# A minibinder against an actinomycete carrier domain

The target is a carrier domain-containing protein from Actinomycetes, and the sequence used may represent just one domain of it.

Target sequence: MNRQTIVEALETALTDVLERPVTGLSGEVRLFDDLHLDSTTMLEMLMALENSIGLVVDPEELEADDFVSVDTFTTFALSSLGGQVPA

Starting minibinder, 73 residues: PSLYDRFKARIRPQLDVAKRRLGISARKIEKAYREVVEAIEEILRADPGISESDLRRKVWFAGAVALLRALRQ

The predicted pose of the binder on its target:
């Protein structure tokens, strides 16, 4: 799994969850401040990513800093997927 | 109204939306509500001068965590 694949999956998940096109995300785009995710849509995004790329998130492992931007989130996702048992 | 009062008042409507969309039981939503309220209290205790924008971001994150916990149980 590489960073670009995660960004594309994120764009697809956000497009579905926000019901508007989300494309061309750069690493500095902020999930809360720029994309205006609320807590429910953030959770729906995570569920969509679990279904599409197998990202399983433990609430006890979440840190606010991981969800600031596309870049910090994709780094978190890469680390999490690298530690998971392959399907 | 205080920052605490304004932010607390917004939690219930947001969690009610989540309850309907995600099928979360009333009991688990009440637990999530308490977790977010406690998070607001702790944030304000630790940083009484926090800006509204920083508080909004932290509360947003706390809400997501509380909902994820509710779904994982």
């Amino acid at each position: 799994m590489n960073r670009q694949t995660i960004v594309e999956a994120l764009e697809t998940a956000l497009t579905d969850v926000l019901e508007r096109p989300v494309t061309g995300l750069s690493g500095e785009v902020r999930l809360f401040d720029d994309l205006h995710l609320d807590s429910t849509t953030m959770l729906e995004m995570l569920m969509a990513l679990e279904n599409s790329i197998g990202l399983v998130v433990d609430p006890e492992e979440l840190e606010a800093d991981d969800f600031v931007s596309v870049d910090t989130f994709t780094t978190f996702a890469l680390s999490s997927l690298g530690g998971q048992v392959p399907a | 109204p205080s920052l605490y009062d304004r932010f607390k008042a917004r939690i219930r409507p947001q969690l009610d939306v989540a309850k309907r969309r995600l099928g979360i039981s009333a009991r688990k939503i009440e637990k999530a509500y308490r977790e977010v309220v406690e998070a607001i209290e702790e944030i304000l205790r630790a940083d009484p001068g926090i800006s509204e924008s920083d508080l909004r971001r932290k509360v947003w994150f706390a809400g997501a965590v509380a909902l994820l916990r509710a779904l994982r149980q």

The structures are modelled, so every effect on binding should be read as a prediction, not a measurement.

The binder meets the target with its first and third helices. On helix 3, Trp60 and Phe61 lie against a largely hydrophobic surface that includes target Phe32, Met42 and Phe67, while binder Leu67, Leu68 and Leu71 gather around target Leu43. Near the end of that helix, Arg69 and Arg72 form salt bridges with target Glu60 and Glu50, respectively. Helix 1 places Ala18 against target Thr40, Arg21 opposite target Glu44, and Leu22 against target Leu43 and Met47.

Each variant is compared with the baseline, the best design up to that point, which is initially the starting sequence.

## Alanine in place of Leu67

Alanine in place of binder Leu67 is predicted to impair binding. The leucine reaches from helix 3 to target Ser39 and Leu43, whereas alanine only grazes Leu43. Binder Phe61 also loses touch with target Met42. A methyl group is probably too small to cover this surface, and the baseline keeps leucine.

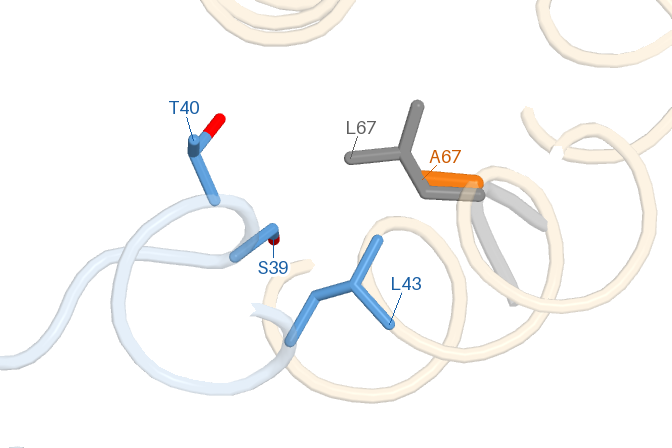
Alanine in place of binder Leu67, with the old side chain in gray, the new one in orange, and target Ser39, Thr40 and Leu43 in blue. The close-ups each come from a single predicted structure, whose polar contacts are dashed; the discussion ignores those that don't recur across predictions.

## Methionine in place of Leu67

With methionine at the same position, the modelled interaction is essentially unchanged. Methionine preserves the contacts with target Ser39 and Leu43, suggesting that hydrophobic bulk matters more here than leucine's branched shape. The swap is not carried forward.

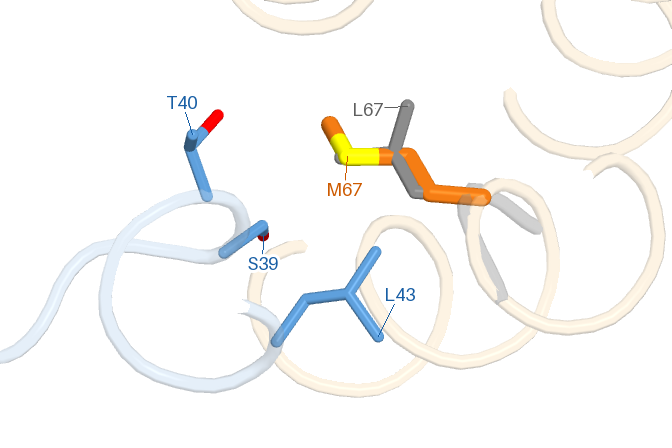
Methionine in place of binder Leu67, beside target Ser39, Thr40 and Leu43.

## Leucine in place of Ala18

Leucine in place of Ala18, on binder helix 1, is predicted to destabilize the complex. It keeps the contact with target Thr40 and extends to Leu43, but binder Leu22 loses its own contact with that residue, and binder Phe61 and Ala64 part from target Met42 and Ser39, respectively. The larger side chain may crowd a closely fitted region. Alanine stays.

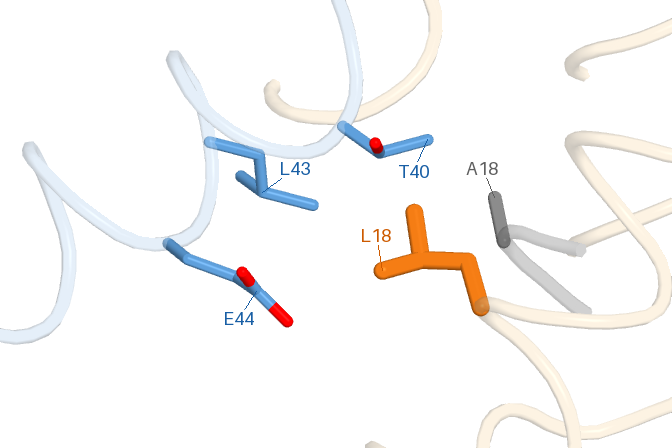
Leucine in place of binder Ala18, with target Thr40, Leu43 and Glu44.

## Tyrosine in place of Arg56

The modelled interaction gets weaker with tyrosine in place of Arg56 on binder helix 3. Both side chains rest against target Phe32. Aromatic rings often pair favorably, but no benefit appears here, and the contacts do not explain the decline. The baseline is unchanged.

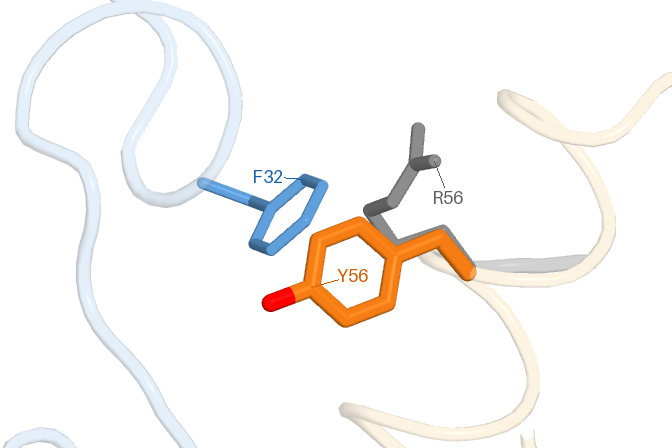
Tyrosine in place of binder Arg56, next to target Phe32.

## Phenylalanine in place of Arg56

Phenylalanine in place of binder Arg56 is also predicted to impair binding. Contact with target Phe32 again persists, while binder Arg72 slips away from target Pro59. Since both rings fare poorly, the likelier cause is the loss of arginine's charge or flexibility rather than tyrosine's hydroxyl. Arginine is retained.

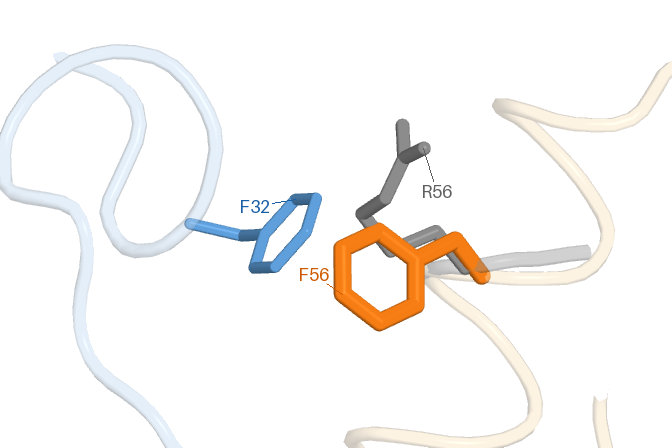
Phenylalanine in place of binder Arg56, next to target Phe32.

## Asparagine in place of Gln14

Asparagine in place of Gln14, on binder helix 1, leaves predicted binding about the same. Glutamine only brushes target Thr40, and the shorter amide makes no consistent contact, so there seems little to lose in this baseline. Glutamine remains.

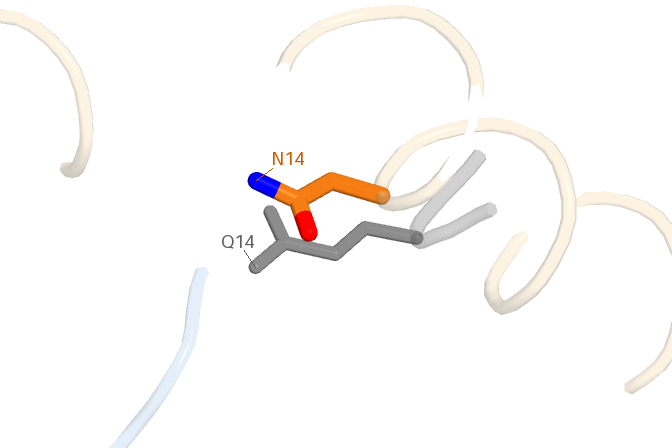
Asparagine in place of binder Gln14, with no target residue near enough to show.

## Histidine in place of Leu22

Histidine in place of Leu22, on binder helix 1, is predicted to improve binding. Leucine lies against target Leu43 and Met47. Histidine gives up Leu43, keeps Met47, and both touches and hydrogen-bonds to target Glu44. Its ring plausibly suits this boundary between nonpolar and acidic surface, offering a flat face together with a hydrogen-bond donor. This variant becomes the baseline.

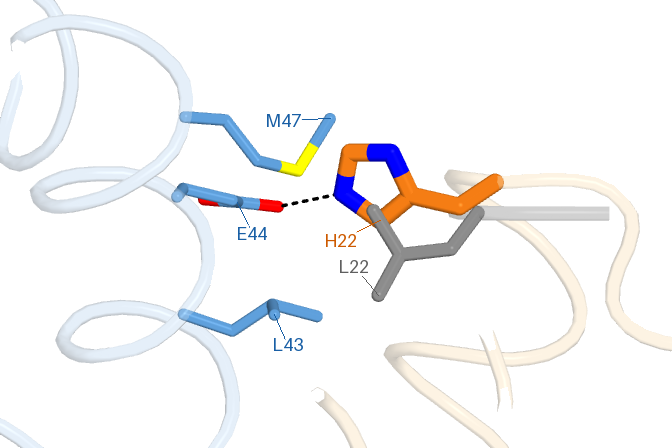
Histidine in place of binder Leu22, with target Leu43, Glu44 and Met47.

## Lysine in place of Arg72

Predicted stability hardly changes with lysine in place of Arg72, at the end of binder helix 3. Lysine stays against target Pro59 but lacks arginine's hydrogen bond to the backbone of target Val57. Binder Leu68 gains contact with that valine, which may compensate. The baseline keeps arginine.

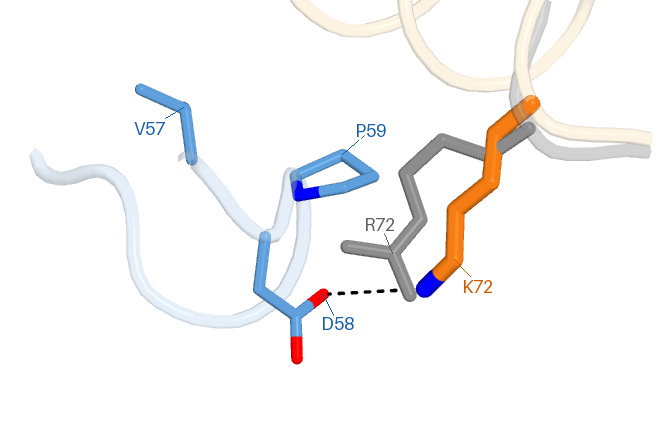
Lysine in place of binder Arg72, near target Val57, Asp58 and Pro59.

## Aspartate in place of Leu67

Aspartate in place of binder Leu67 is predicted to destabilize the complex severely. It still meets target Leu43 but no longer Ser39. The disturbance spreads: the backbone of binder Trp60 loses its hydrogen bond to target Ser39, and binder Ala18 and Arg57 separate from target Thr40 and Phe32, respectively. Burying a carboxylate against a nonpolar side chain probably adds a desolvation cost to the loss of bulk seen with alanine. Leucine stays.

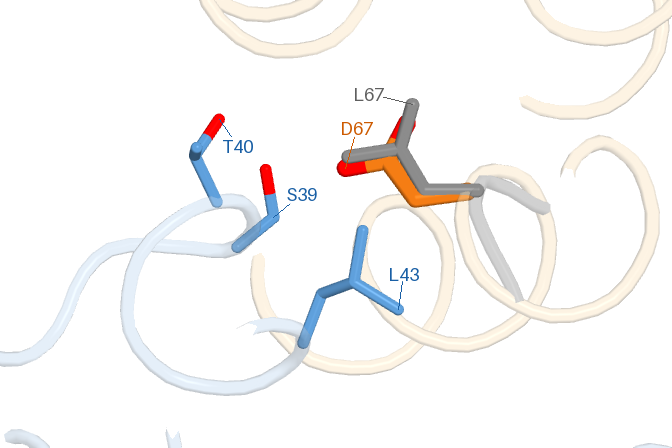
Aspartate in place of binder Leu67, beside target Ser39, Thr40 and Leu43.

## Leucine in place of Phe7

The modelled interaction gets stronger with leucine in place of Phe7 on binder helix 1. Neither residue makes lasting contact with the target. Elsewhere, however, binder Gln14 now hydrogen-bonds to both the backbone and side chain of target Ser39, and binder Trp60 reaches target Leu31. The effect appears indirect, perhaps through a change in how the binder's helices settle together. Leu7 joins His22 in the baseline.

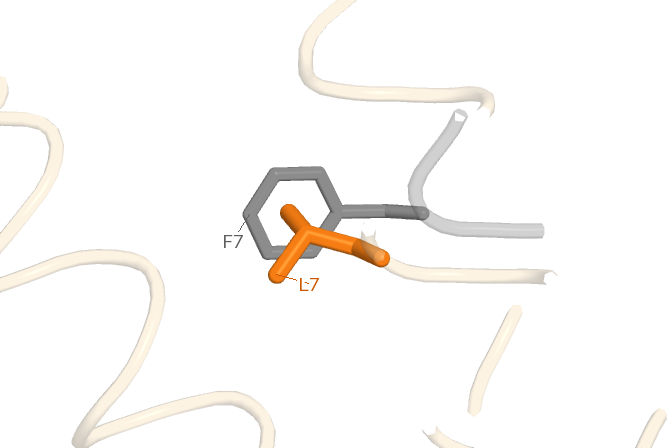
Leucine in place of binder Phe7, with no target residue close enough to appear.

## Leucine in place of Val17

Leucine in place of Val17, on binder helix 1, has no appreciable effect on predicted binding. A glancing contact with target Thr40 becomes a fuller one, but binder Ala18 already touches that threonine, and further coverage may add little. The swap is set aside.

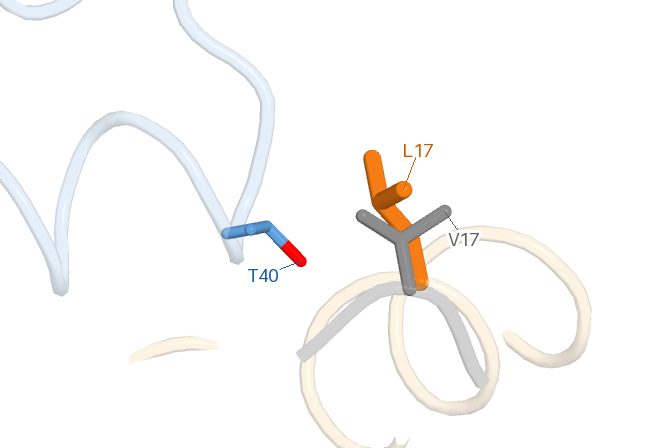
Leucine in place of binder Val17, next to target Thr40.

## Asparagine in place of Phe61

With asparagine in place of Phe61 on binder helix 3, the complex is predicted to be about as stable as before. The ring spans target Met42, Leu62, Glu63, Ala64 and Phe67, of which asparagine retains only Ala64. Meanwhile, binder Arg56 trades target Phe32 for a salt bridge with Asp33, and binder Lys58 reaches target Ala64. These gains may offset the lost packing. Phenylalanine stays in the baseline.

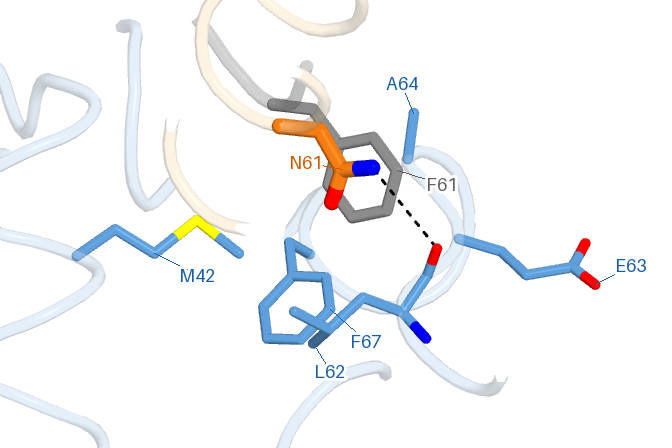
Asparagine in place of binder Phe61, with target Met42, Leu62, Glu63, Ala64 and Phe67.

## Serine in place of Arg21

Serine in place of Arg21, on binder helix 1, weakens the modelled interaction. Arginine forms a salt bridge with target Glu44, which the short, neutral serine scarcely reaches. Losing the charge pair is the likely cause, and the swap is not kept.

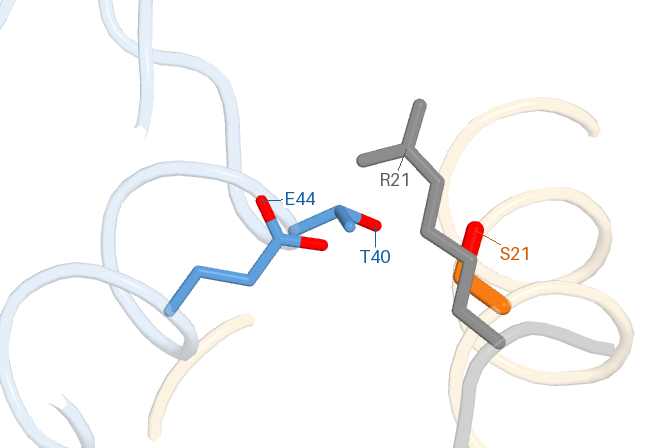
Serine in place of binder Arg21, near target Thr40 and Glu44.

## Alanine in place of Arg21

Alanine in place of binder Arg21 is likewise predicted to impair binding. The salt bridge to target Glu44 disappears, as does the hydrogen bond from binder Gln14 to the side chain of target Ser39. Together with serine, this suggests that the position needs reach and positive charge. Arginine remains.

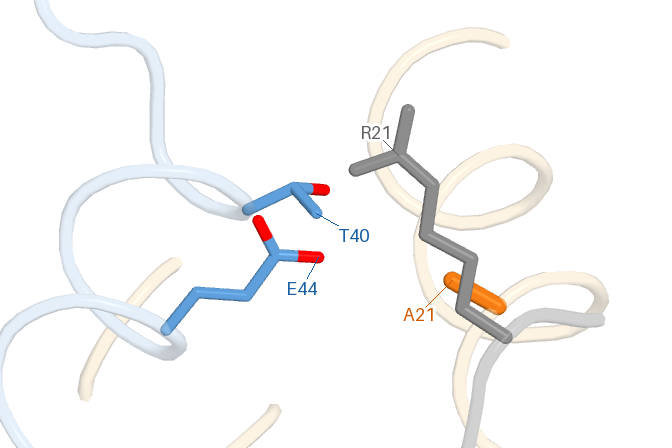
Alanine in place of binder Arg21, near target Thr40 and Glu44.

## Alanine in place of Arg57

Alanine in place of Arg57, on binder helix 3, is predicted to stabilize the complex. Like arginine, it touches target Phe32. Binder Phe61 now meets that ring too, while binder Arg56 leaves it for a salt bridge with target Asp33. The small side chain may give its neighbors room to settle, apparently outweighing the loss of binder Trp60's contact with target Leu31 and its hydrogen bond to the backbone of target Leu37. Ala57 enters the baseline.

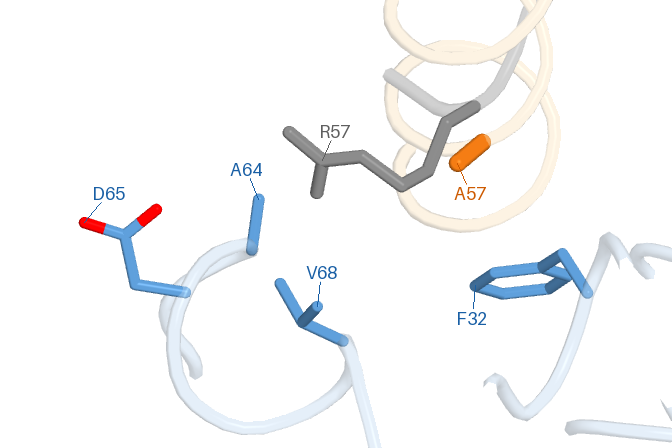
Alanine in place of binder Arg57, with target Phe32, Ala64, Asp65 and Val68.

## Arginine in place of Phe61

The modelled interaction gets weaker with arginine in place of binder Phe61. Arginine keeps the contacts with target Phe32, Ala64 and Phe67, but exchanges packing against Leu62 and Glu63 for a hydrogen bond to the Glu63 backbone. Because neutral asparagine is tolerated, albeit in an earlier baseline, a charge among nonpolar residues is a likelier explanation than removal of the ring alone. Phenylalanine is retained.

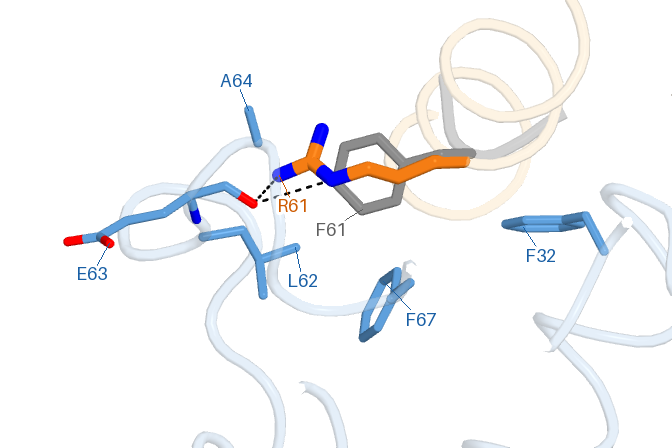
Arginine in place of binder Phe61, with target Phe32, Leu62, Glu63, Ala64 and Phe67.

## The resulting design

The best design of the series combines leucine in place of Phe7, histidine in place of Leu22 and alanine in place of Arg57. Its modelled interaction is far stronger than that of the starting design, and its interface is predicted with confidence.

Final sequence: PSLYDRLKARIRPQLDVAKRRHGISARKIEKAYREVVEAIEEILRADPGISESDLRAKVWFAGAVALLRALRQ

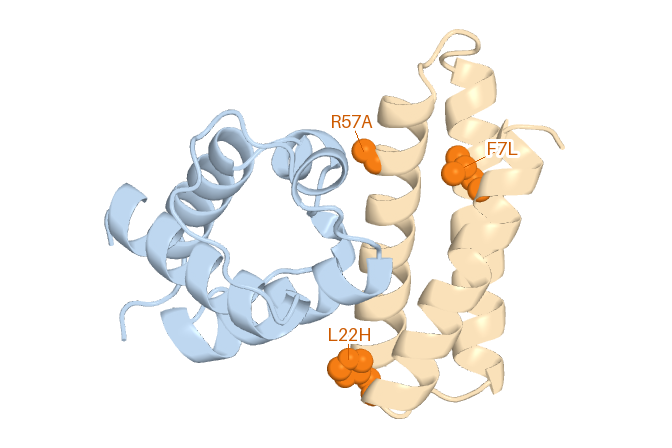
The whole final complex, with the target in pale blue, the binder in pale orange, and side chains that differ from the start as orange spheres.

## What this target wants from a binder

The predictions favor a hydrophobic face on binder helix 3, with Trp60 and Phe61 near target Phe32, and Leu67, Leu68 and Leu71 around target Leu43. Binder position 67 calls for a sizeable nonpolar side chain, leucine or methionine, while position 61 also tolerates asparagine. The roles of Trp60, Leu68 and Leu71 are inferred from contacts alone.

Around this face, the favored design pairs the target's acidic residues with cations or hydrogen-bond donors: binder Arg21 and His22 with target Glu44, Arg56 with target Asp33, and Arg69 with target Glu60. Arginine or lysine serves at binder position 72. The predictions prefer alanine at binder positions 18 and 57, and leucine at position 7, which seems to help binder Gln14 engage target Ser39.

The binder swaps predicted to be worth avoiding are short neutral residues at 21, leucine at 18, tyrosine or phenylalanine at 56, arginine at 61, and alanine or, above all, aspartate at 67.